One leucine on a helix of a GMP/IMP nucleotidase from Pseudomonadota is a meeting point for a 63-residue minibinder: the binder's first helix, second helix and tail all rest against it. Every structure and effect described here comes from computation, not experiment.

The target: MLNWAHIDSVLLDLDGTLLDLHYDNYFWNEFVPARYARNRNLSVTDAKTKLLPRMLELQGTLDWYCVDFWSRELNLDILALKTELRHLIKLRPGARSFLSYLRTQPQRVILATNAHLKSVALKFQQTGLAPLFDRVITSHELGHPKEDQTFWEKFHLLEAFEPKRTLFIDDNLTVLEAAARYGIGHLLCVSRPDLTQPSRTLTGDFTSLAHFDDLLPSDCPRVMR

The starting binder: LSEAWRKRAYRAFEELLERFPDEDPFVIADLAQDVANAELDPERGRRRRRERGGKLGAYKFRE

Here is the predicted structure of the unmutated complex.
């Protein structure tokens, strides 16, 4: 059980943690390949055989997360395509109540995301989440993804958080391992980042988070209009 | 993930696609990662296999 008396800072991932990851999974794994295929008069299977090795080659790099890189690489307007599917951008159950609760509490609340700022802006526009954070930190701002120790070193210079008194919630095990190596004292792994898929049965060495309601005191309102 | 891991995964995808040209590209991508992990990050390989539950071709690429 998390003890809030031991927490001064809350660091939160966006996609797969506060938002349903289905949007990003469908976008990158179905929608983009279909549009790439159509524009090049390819089958979808052939488009995927061209895209997937490129994605593997870039996995975990800053370019992997860069809207502008992929727009140029694929000759597609990635932001426009993301906007076409904005109706799939959705908060997870309990996420707004949890953030609203934190706004009544003394902890500093920071969004820490690998997502490109253009994508964050669209997601904030769709969800209204922006006022619920004290700060938004993106990988592109720091020049390193969350998987890198340099991200955490630079982030720490910007935000004087105490690692042992910091809670970090993310769905990505590689990112959580990097945070653990840096010394973040309280780590939670979201067990069901994509709500169209079953919960993962294993979340590595990290405590799983199934529902944000589990982090709230029992007397906290859980329904937000 | 290191640059060496990414280069190995890229080459593994090409090699596996050549050997299995009719296979689902997402299955090929999963197998390519298994190859790179076996050579360069065995603990990640064990973790990914546990998370996957033996299924191949599940979507693994995301923002």
């Amino acid at each position: 059980m998390l003890n809030w008396a031991h927490i001064d800072s809350v660091l939160l991932d966006l996609d797969g943690t506060l938002l349903d990851l289905h949007y990003d999974n469908y976008f990158w794994n179905e929608f983009v390949p279909a549009r790439y295929a159509r524009n090049r008069n390819l089958s979808v299977t052939d488009a995927k055989t061209k895209l997937l090795p490129r994605m593997l080659e870039l996995q975990g790099t800053l370019d992997w997360y860069c809207v502008d890189f992929w727009s140029r690489e694929l000759n597609l307007d990635i932001l426009a395509l993301k906007t076409e599917l904005r109706h799939l951008i959705k908060l997870r159950p309990g996420a707004r109540s949890f953030l609203s609760y934190l706004r009544t509490q003394p902890q500093r609340v920071i969004l820490a995301t690998n997502a490109h700022l253009k994508s964050v802006a669209l997601k904030f526009q769709q969800t209204g989440l922006a006022p619920l954070f004290d700060r938004v930190i993106t990988s592109h701002e720091l020049g390193h993804p969350k998987e890198d120790q340099t991200f955490w070193e630079k982030f720490h210079l910007l935000e004087a958080f105490e690692p042992k008194r910091t809670l970090f919630i993310d769905d990505n095990l590689t990112v959580l391992e990097a945070a653990a190596r840096y010394g973040i004292g309280h780590l939670l792994c979201v067990s069901r980042p994509d709500l169209t898929q079953p919960s993962r049965t294993l979340t590595g060495d990290f405590t799983s988070l199934a529902h944000f309601d589990d982090l709230l005191p029992s007397d906290c309102p859980r329904v937000m209009r | 993930l290191s640059e060496a891991w990414r280069k190995r995964a890229y080459r593994a995808f090409e090699e596996l696609l050549e050997r299995f040209p009719d296979e689902d590209p997402f299955v090929i991508a999963d197998l390519a990662q298994d190859v790179a992990n076996a050579e360069l990050d065995p603990e990640r390989g064990r973790r990914r296999r546990r998370e996957r539950g033996g299924k191949l071709g599940a979507y693994k690429f995301r923002e």

That leucine is the target's Leu56, part of a hydrophobic patch with Leu52, Pro53, Met55 and Trp64. The binder's third helix lies elsewhere, near target Leu173 and Glu177. Each candidate is compared with the baseline, the best design so far.

## Candidate 1: Y59V

Against the target, the Y59V form is predicted to perform on a par with the baseline. Tyr59, in the binder's tail, has no lasting contact, and valine only grazes target Asn29, so there is probably little at stake here. Elsewhere, binder Ala29 meets target Leu52 and binder Glu63 hydrogen-bonds to target Ser119, without net benefit. Tyrosine stays.

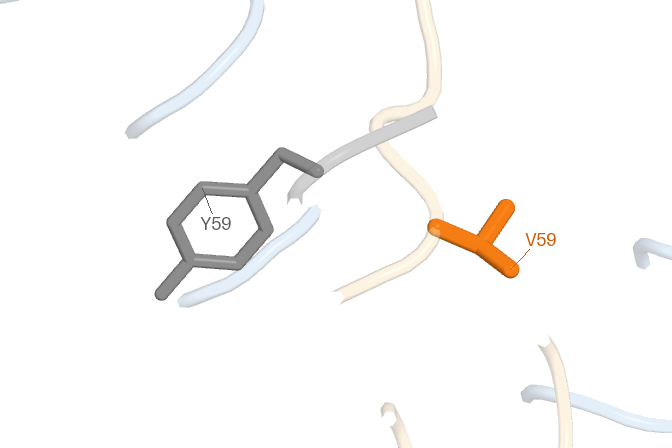
Y59V, with the old binder overlaid on the new pose, shows the old side chain in gray and the new in orange; target residues, blue in close-ups, are too distant to appear. Here and below, any dashes link polar atoms that lie close in one sampled model; the description keeps to bonds found in a majority of the models.

## Candidate 2: Q33W

Relative to the baseline, Q33W is expected to bind far worse. Gln33, on the binder's second helix, lies against target Leu56. With tryptophan there, no reliable binding pose emerges. A greasy ring beside a leucine sounds attractive, but there may be no room for one this large. The swap is dropped.

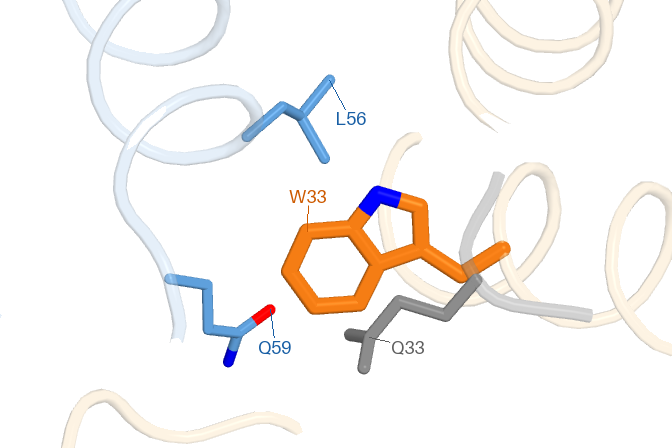
Q33W is shown beside target Leu56 and Gln59.

## Candidate 3: R6H

The R6H change badly hurts predicted binding. From the binder's first helix, Arg6 hydrogen-bonds to the backbone of target Glu57 and rests along that residue, Leu58 and Thr61. The histidine variant cannot be placed with confidence, perhaps because its shorter side chain cannot reach the same backbone. Arginine stays.

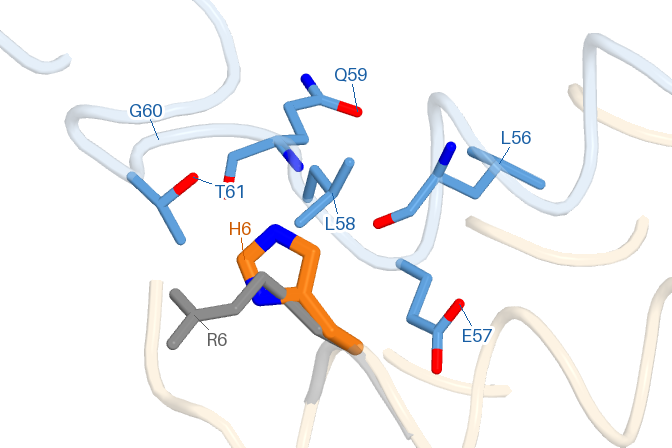
R6H is overlaid on the earlier pose, near target Glu57, Leu58, Gln59 and Thr61.

## Candidate 4: R47F

So here's the deal with R47F: it is predicted to bind the target worse. Arg47, on the binder's third helix, touches target Leu173 and forms a salt bridge with Glu177. Phenylalanine keeps the leucine contact and adds target Gly204, while binder Ala29 meets target Leu52. The extra packing apparently cannot repay the lost charge pair, and the baseline stands.

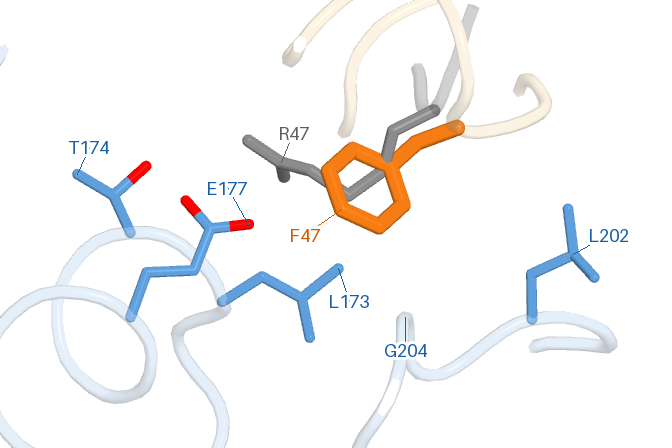
R47F appears with target Leu173, Glu177, Leu202 and Gly204.

## Candidate 5: E63W

E63W is a predicted improvement. The binder's last residue, Glu63, forms salt bridges with target Lys82 and Lys123, but also sits near the like charges of Asp15 and Asp24. Tryptophan instead nestles against target Asp24, Trp28, Met55 and Trp64, and hydrogen-bonds to Asn29 and, through its backbone, Asn25.

Nearby, binder Lys60 gains a salt bridge to target Glu30, while binder Arg62 loses its bonds to target Trp64 and Asp171. Trading charge repulsion for a broad ring among hydrophobic neighbors plausibly outweighs the losses. This becomes the baseline.

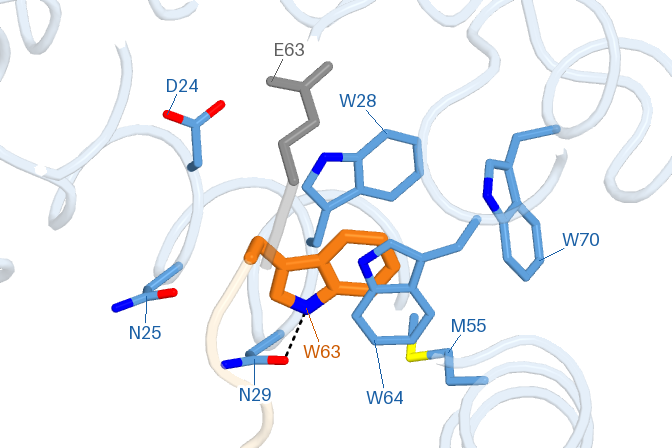
E63W is shown among target Asp24, Asn25, Trp28, Asn29, Met55 and Trp64.

## Candidate 6: F26W

With F26W, the binder is expected to bind more tightly. Phe26, on its second helix, contacts target Asn29, Lys48 and Leu52, and tryptophan keeps only Asn29 and Leu52. Elsewhere, target Gln59 trades binder Phe61 for Arg6 as a partner. The larger ring may cover its patch better, though the contacts alone don't explain the gain. F26W joins E63W in the baseline.

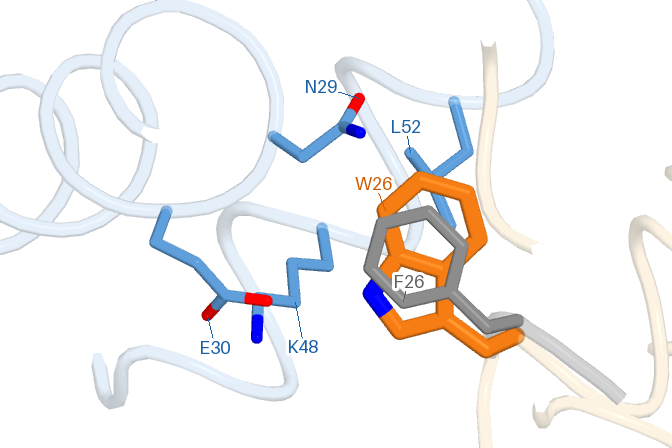
F26W sits beside target Asn29, Glu30, Lys48 and Leu52.

## Candidate 7: R6L/Y10F/E14N

The R6L/Y10F/E14N form is predicted to perform far worse than the baseline. All three swaps fall on the binder's first helix, where Arg6 bonds to the backbone of target Glu57, Tyr10 leans on target Pro53 and Glu57, and Glu14 just brushes that proline. The variant has no dependable pose and is set aside. Leucine's side chain cannot hydrogen-bond, and R6H makes the lost arginine a natural suspect, but the blame cannot be apportioned.

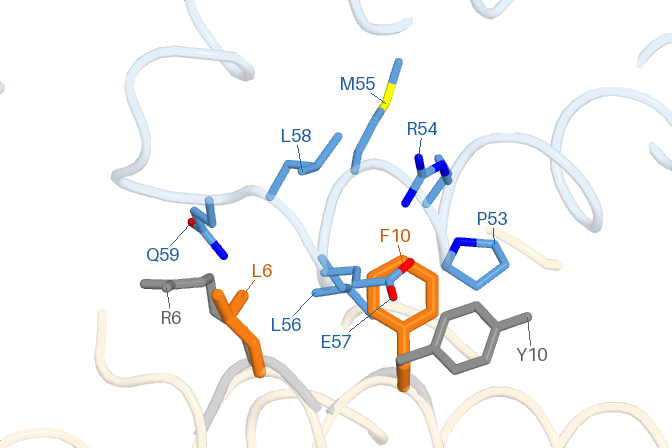
R6L and Y10F are overlaid on the earlier pose, along the target stretch from Pro53 to Gln59.

## Candidate 8: A9M/K60R/W63Y

Relative to the baseline, A9M/K60R/W63Y is expected to bind much more weakly. Binder Met9 settles onto target Leu56, which alanine only skims. In the tail, Arg60 gives up lysine's contact with target Asn29. Tyr63 still meets target Asp24, Trp28 and Trp64, but loses Met55 and the hydrogen bonds to Asn25 and Asn29.

The whole pose also shifts, and binder Arg6 loses its hold on target Glu57. Any of the swaps could contribute, and none is kept.

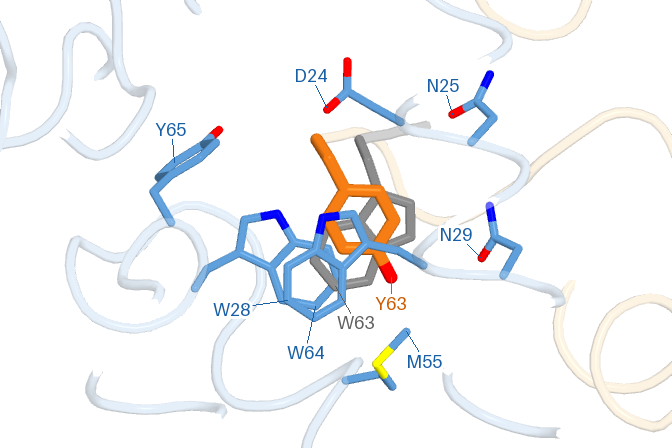
W63Y appears among target Asp24, Asn25, Trp28, Asn29, Met55 and Trp64.

## Candidate 9: R50A

The R50A change is neutral for predicted binding. In this baseline, Arg50 on the binder's third helix makes only glancing contact with target Leu202, and alanine does likewise. Unlike its neighbor Arg47, this arginine has no salt bridge to lose, which may be why it is dispensable. The baseline is unchanged.

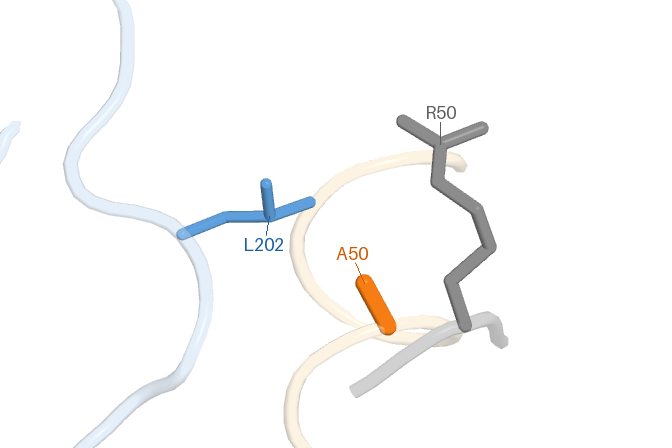
R50A is shown next to target Leu202.

## Candidate 10: L17A

Here's the deal with L17A: its computed binding is about the same. Leu17, on the binder's first helix, rests against target Thr49, while alanine makes no consistent contact. That touch seems to be worth little, perhaps because binder Phe13 and Pro25 also cover the threonine. Leucine remains.

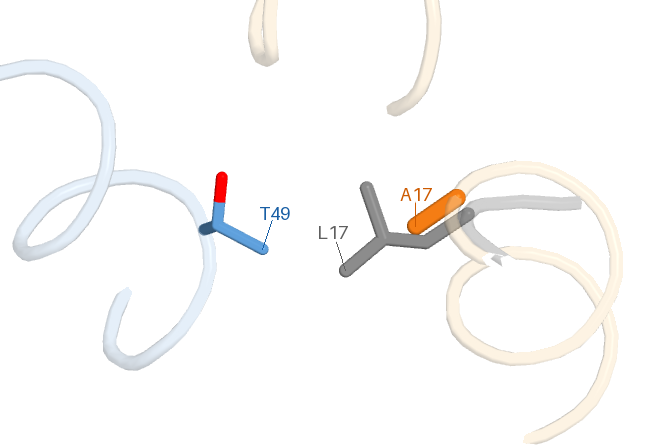
L17A is shown with target Thr49.

## Candidate 11: L17I

L17I is predicted to be a wash. Isoleucine branches closer to the backbone than leucine but keeps the contact with target Thr49. Together with the alanine result, this suggests a tolerant position at the rim of the interface. The swap is not carried forward.

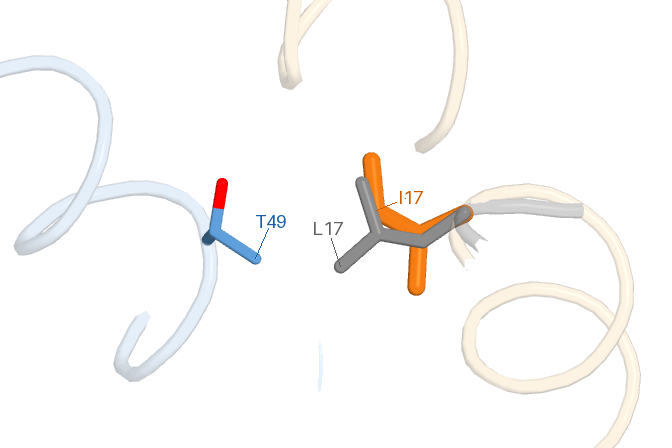
L17I appears beside target Thr49.

## Candidate 12: W26E

With W26E, the binder is expected to bind far less tightly. Binder Trp26 covers target Asn29 and Leu52, whereas the glutamate variant finds no convincing pose. It removes the ring and puts a negative charge by a hydrophobic patch, with target Glu30 nearby, and either change could be costly. Tryptophan stays.

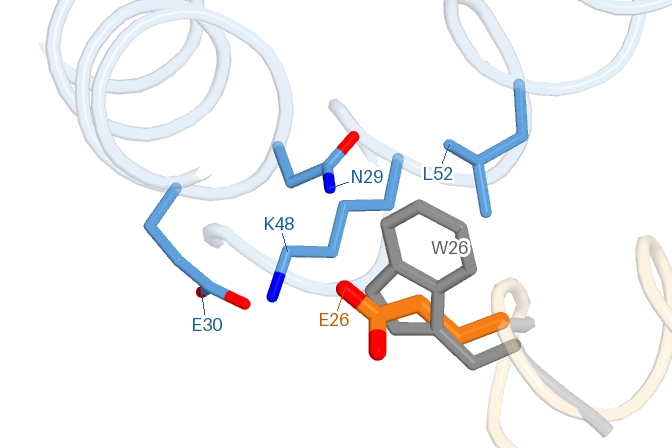
W26E is overlaid on the earlier pose, near target Asn29, Glu30, Lys48 and Leu52.

## Candidate 13: F13V/W26L/R62Y

Against the target, the modelled F13V/W26L/R62Y form performs far worse than the baseline. Binder Phe13 spans target Thr49, Leu52, Pro53 and Leu56, and binder Trp26 shares Leu52. In this baseline, binder Arg62 bonds to target Asp171 despite the nearby positive charge of target Arg200.

The variant cannot be reliably positioned and is dropped. Shrinking both aromatic residues may strip away central packing, though no swap here is tested alone.

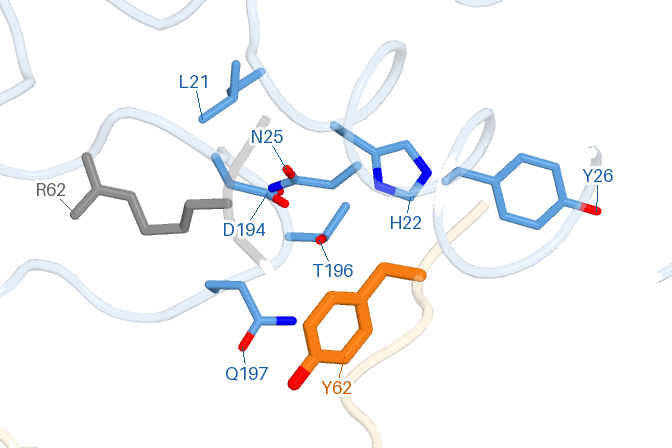
R62Y is overlaid on the earlier pose, near target Leu21, His22, Asn25, Tyr26 and Gln197.

## Candidate 14: Y10A/N37D/R50A

Relative to the baseline, Y10A/N37D/R50A is predicted to bind better. Binder Ala10 keeps tyrosine's contact with target Glu57 but lets go of Pro53. Position 37, on the binder's second helix, has no stable contact before or after, and position 50 still just grazes target Leu202. Elsewhere, binder Ala9 now presses on target Leu56, and binder Arg62 on target Arg200.

Removing the tyrosine might let the first helix settle closer, but the contacts offer no firm explanation. R50A alone is neutral, which points toward the other swaps or the combination. All three enter the baseline.

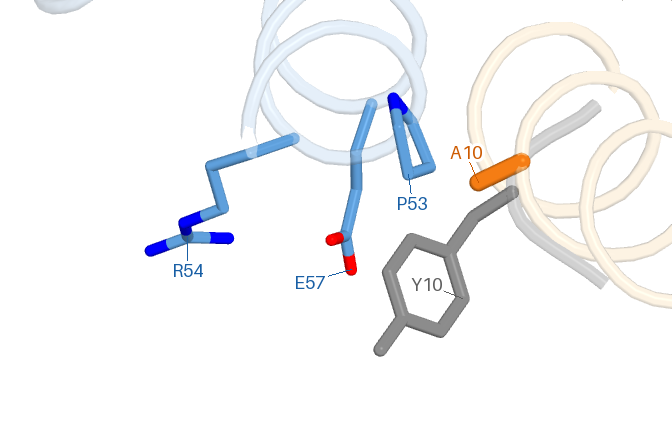
Y10A is shown with target Pro53, Arg54 and Glu57.

## Candidate 15: K60T

The K60T change hurts predicted binding. Lys60, in the binder's tail, lies against target Asn29 and forms a salt bridge with Glu30. Short, uncharged threonine does neither and only brushes target Gln59. New contacts elsewhere, including binder Trp26 with target Lys48 and binder Tyr59 with target Gln197, apparently fail to compensate. Lysine stays.

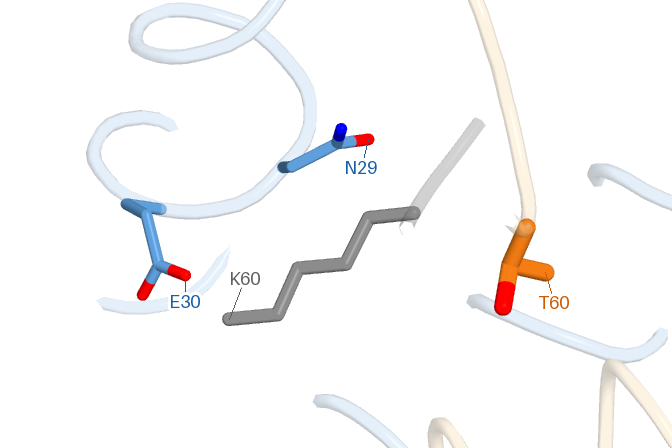
K60T appears beside target Asn29 and Glu30.

## What the target wants

The best design is candidate 14, which carries Y10A/F26W/N37D/R50A/E63W. It is predicted to bind far better than the start, with a confidently modelled interface.

Its sequence: LSEAWRKRAARAFEELLERFPDEDPWVIADLAQDVADAELDPERGRRRRAERGGKLGAYKFRW

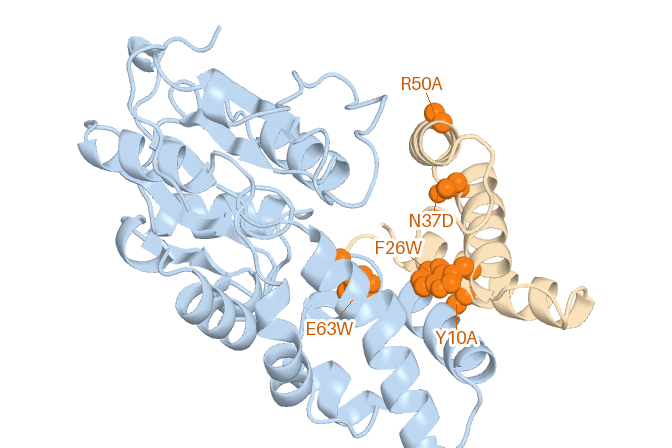
The final complex shows the target in pale blue and the binder in pale orange, with side chains that differ from the start as orange spheres.

The predictions favor large aromatic side chains on the target's hydrophobic surface. Tryptophan beats glutamate at binder position 63, beside target Trp28, Met55 and Trp64, and beats both phenylalanine and glutamate at binder position 26, over target Leu52. Binder Phe13 and Phe61 flank target Leu56, although neither is tested alone.

Around that core, the predictions favor long, positively charged binder residues with specific partners: Arg6 for the backbone of target Glu57, Arg47 for target Glu177, and Lys60 for target Glu30. Binder positions 17, 50 and 59 tolerate smaller side chains, and alanine at 10 with aspartate at 37 works in the combination tried. The things to avoid are a bulky ring at 33, an acid at 26, and swaps that remove the polar anchors at 6, 47 or 60.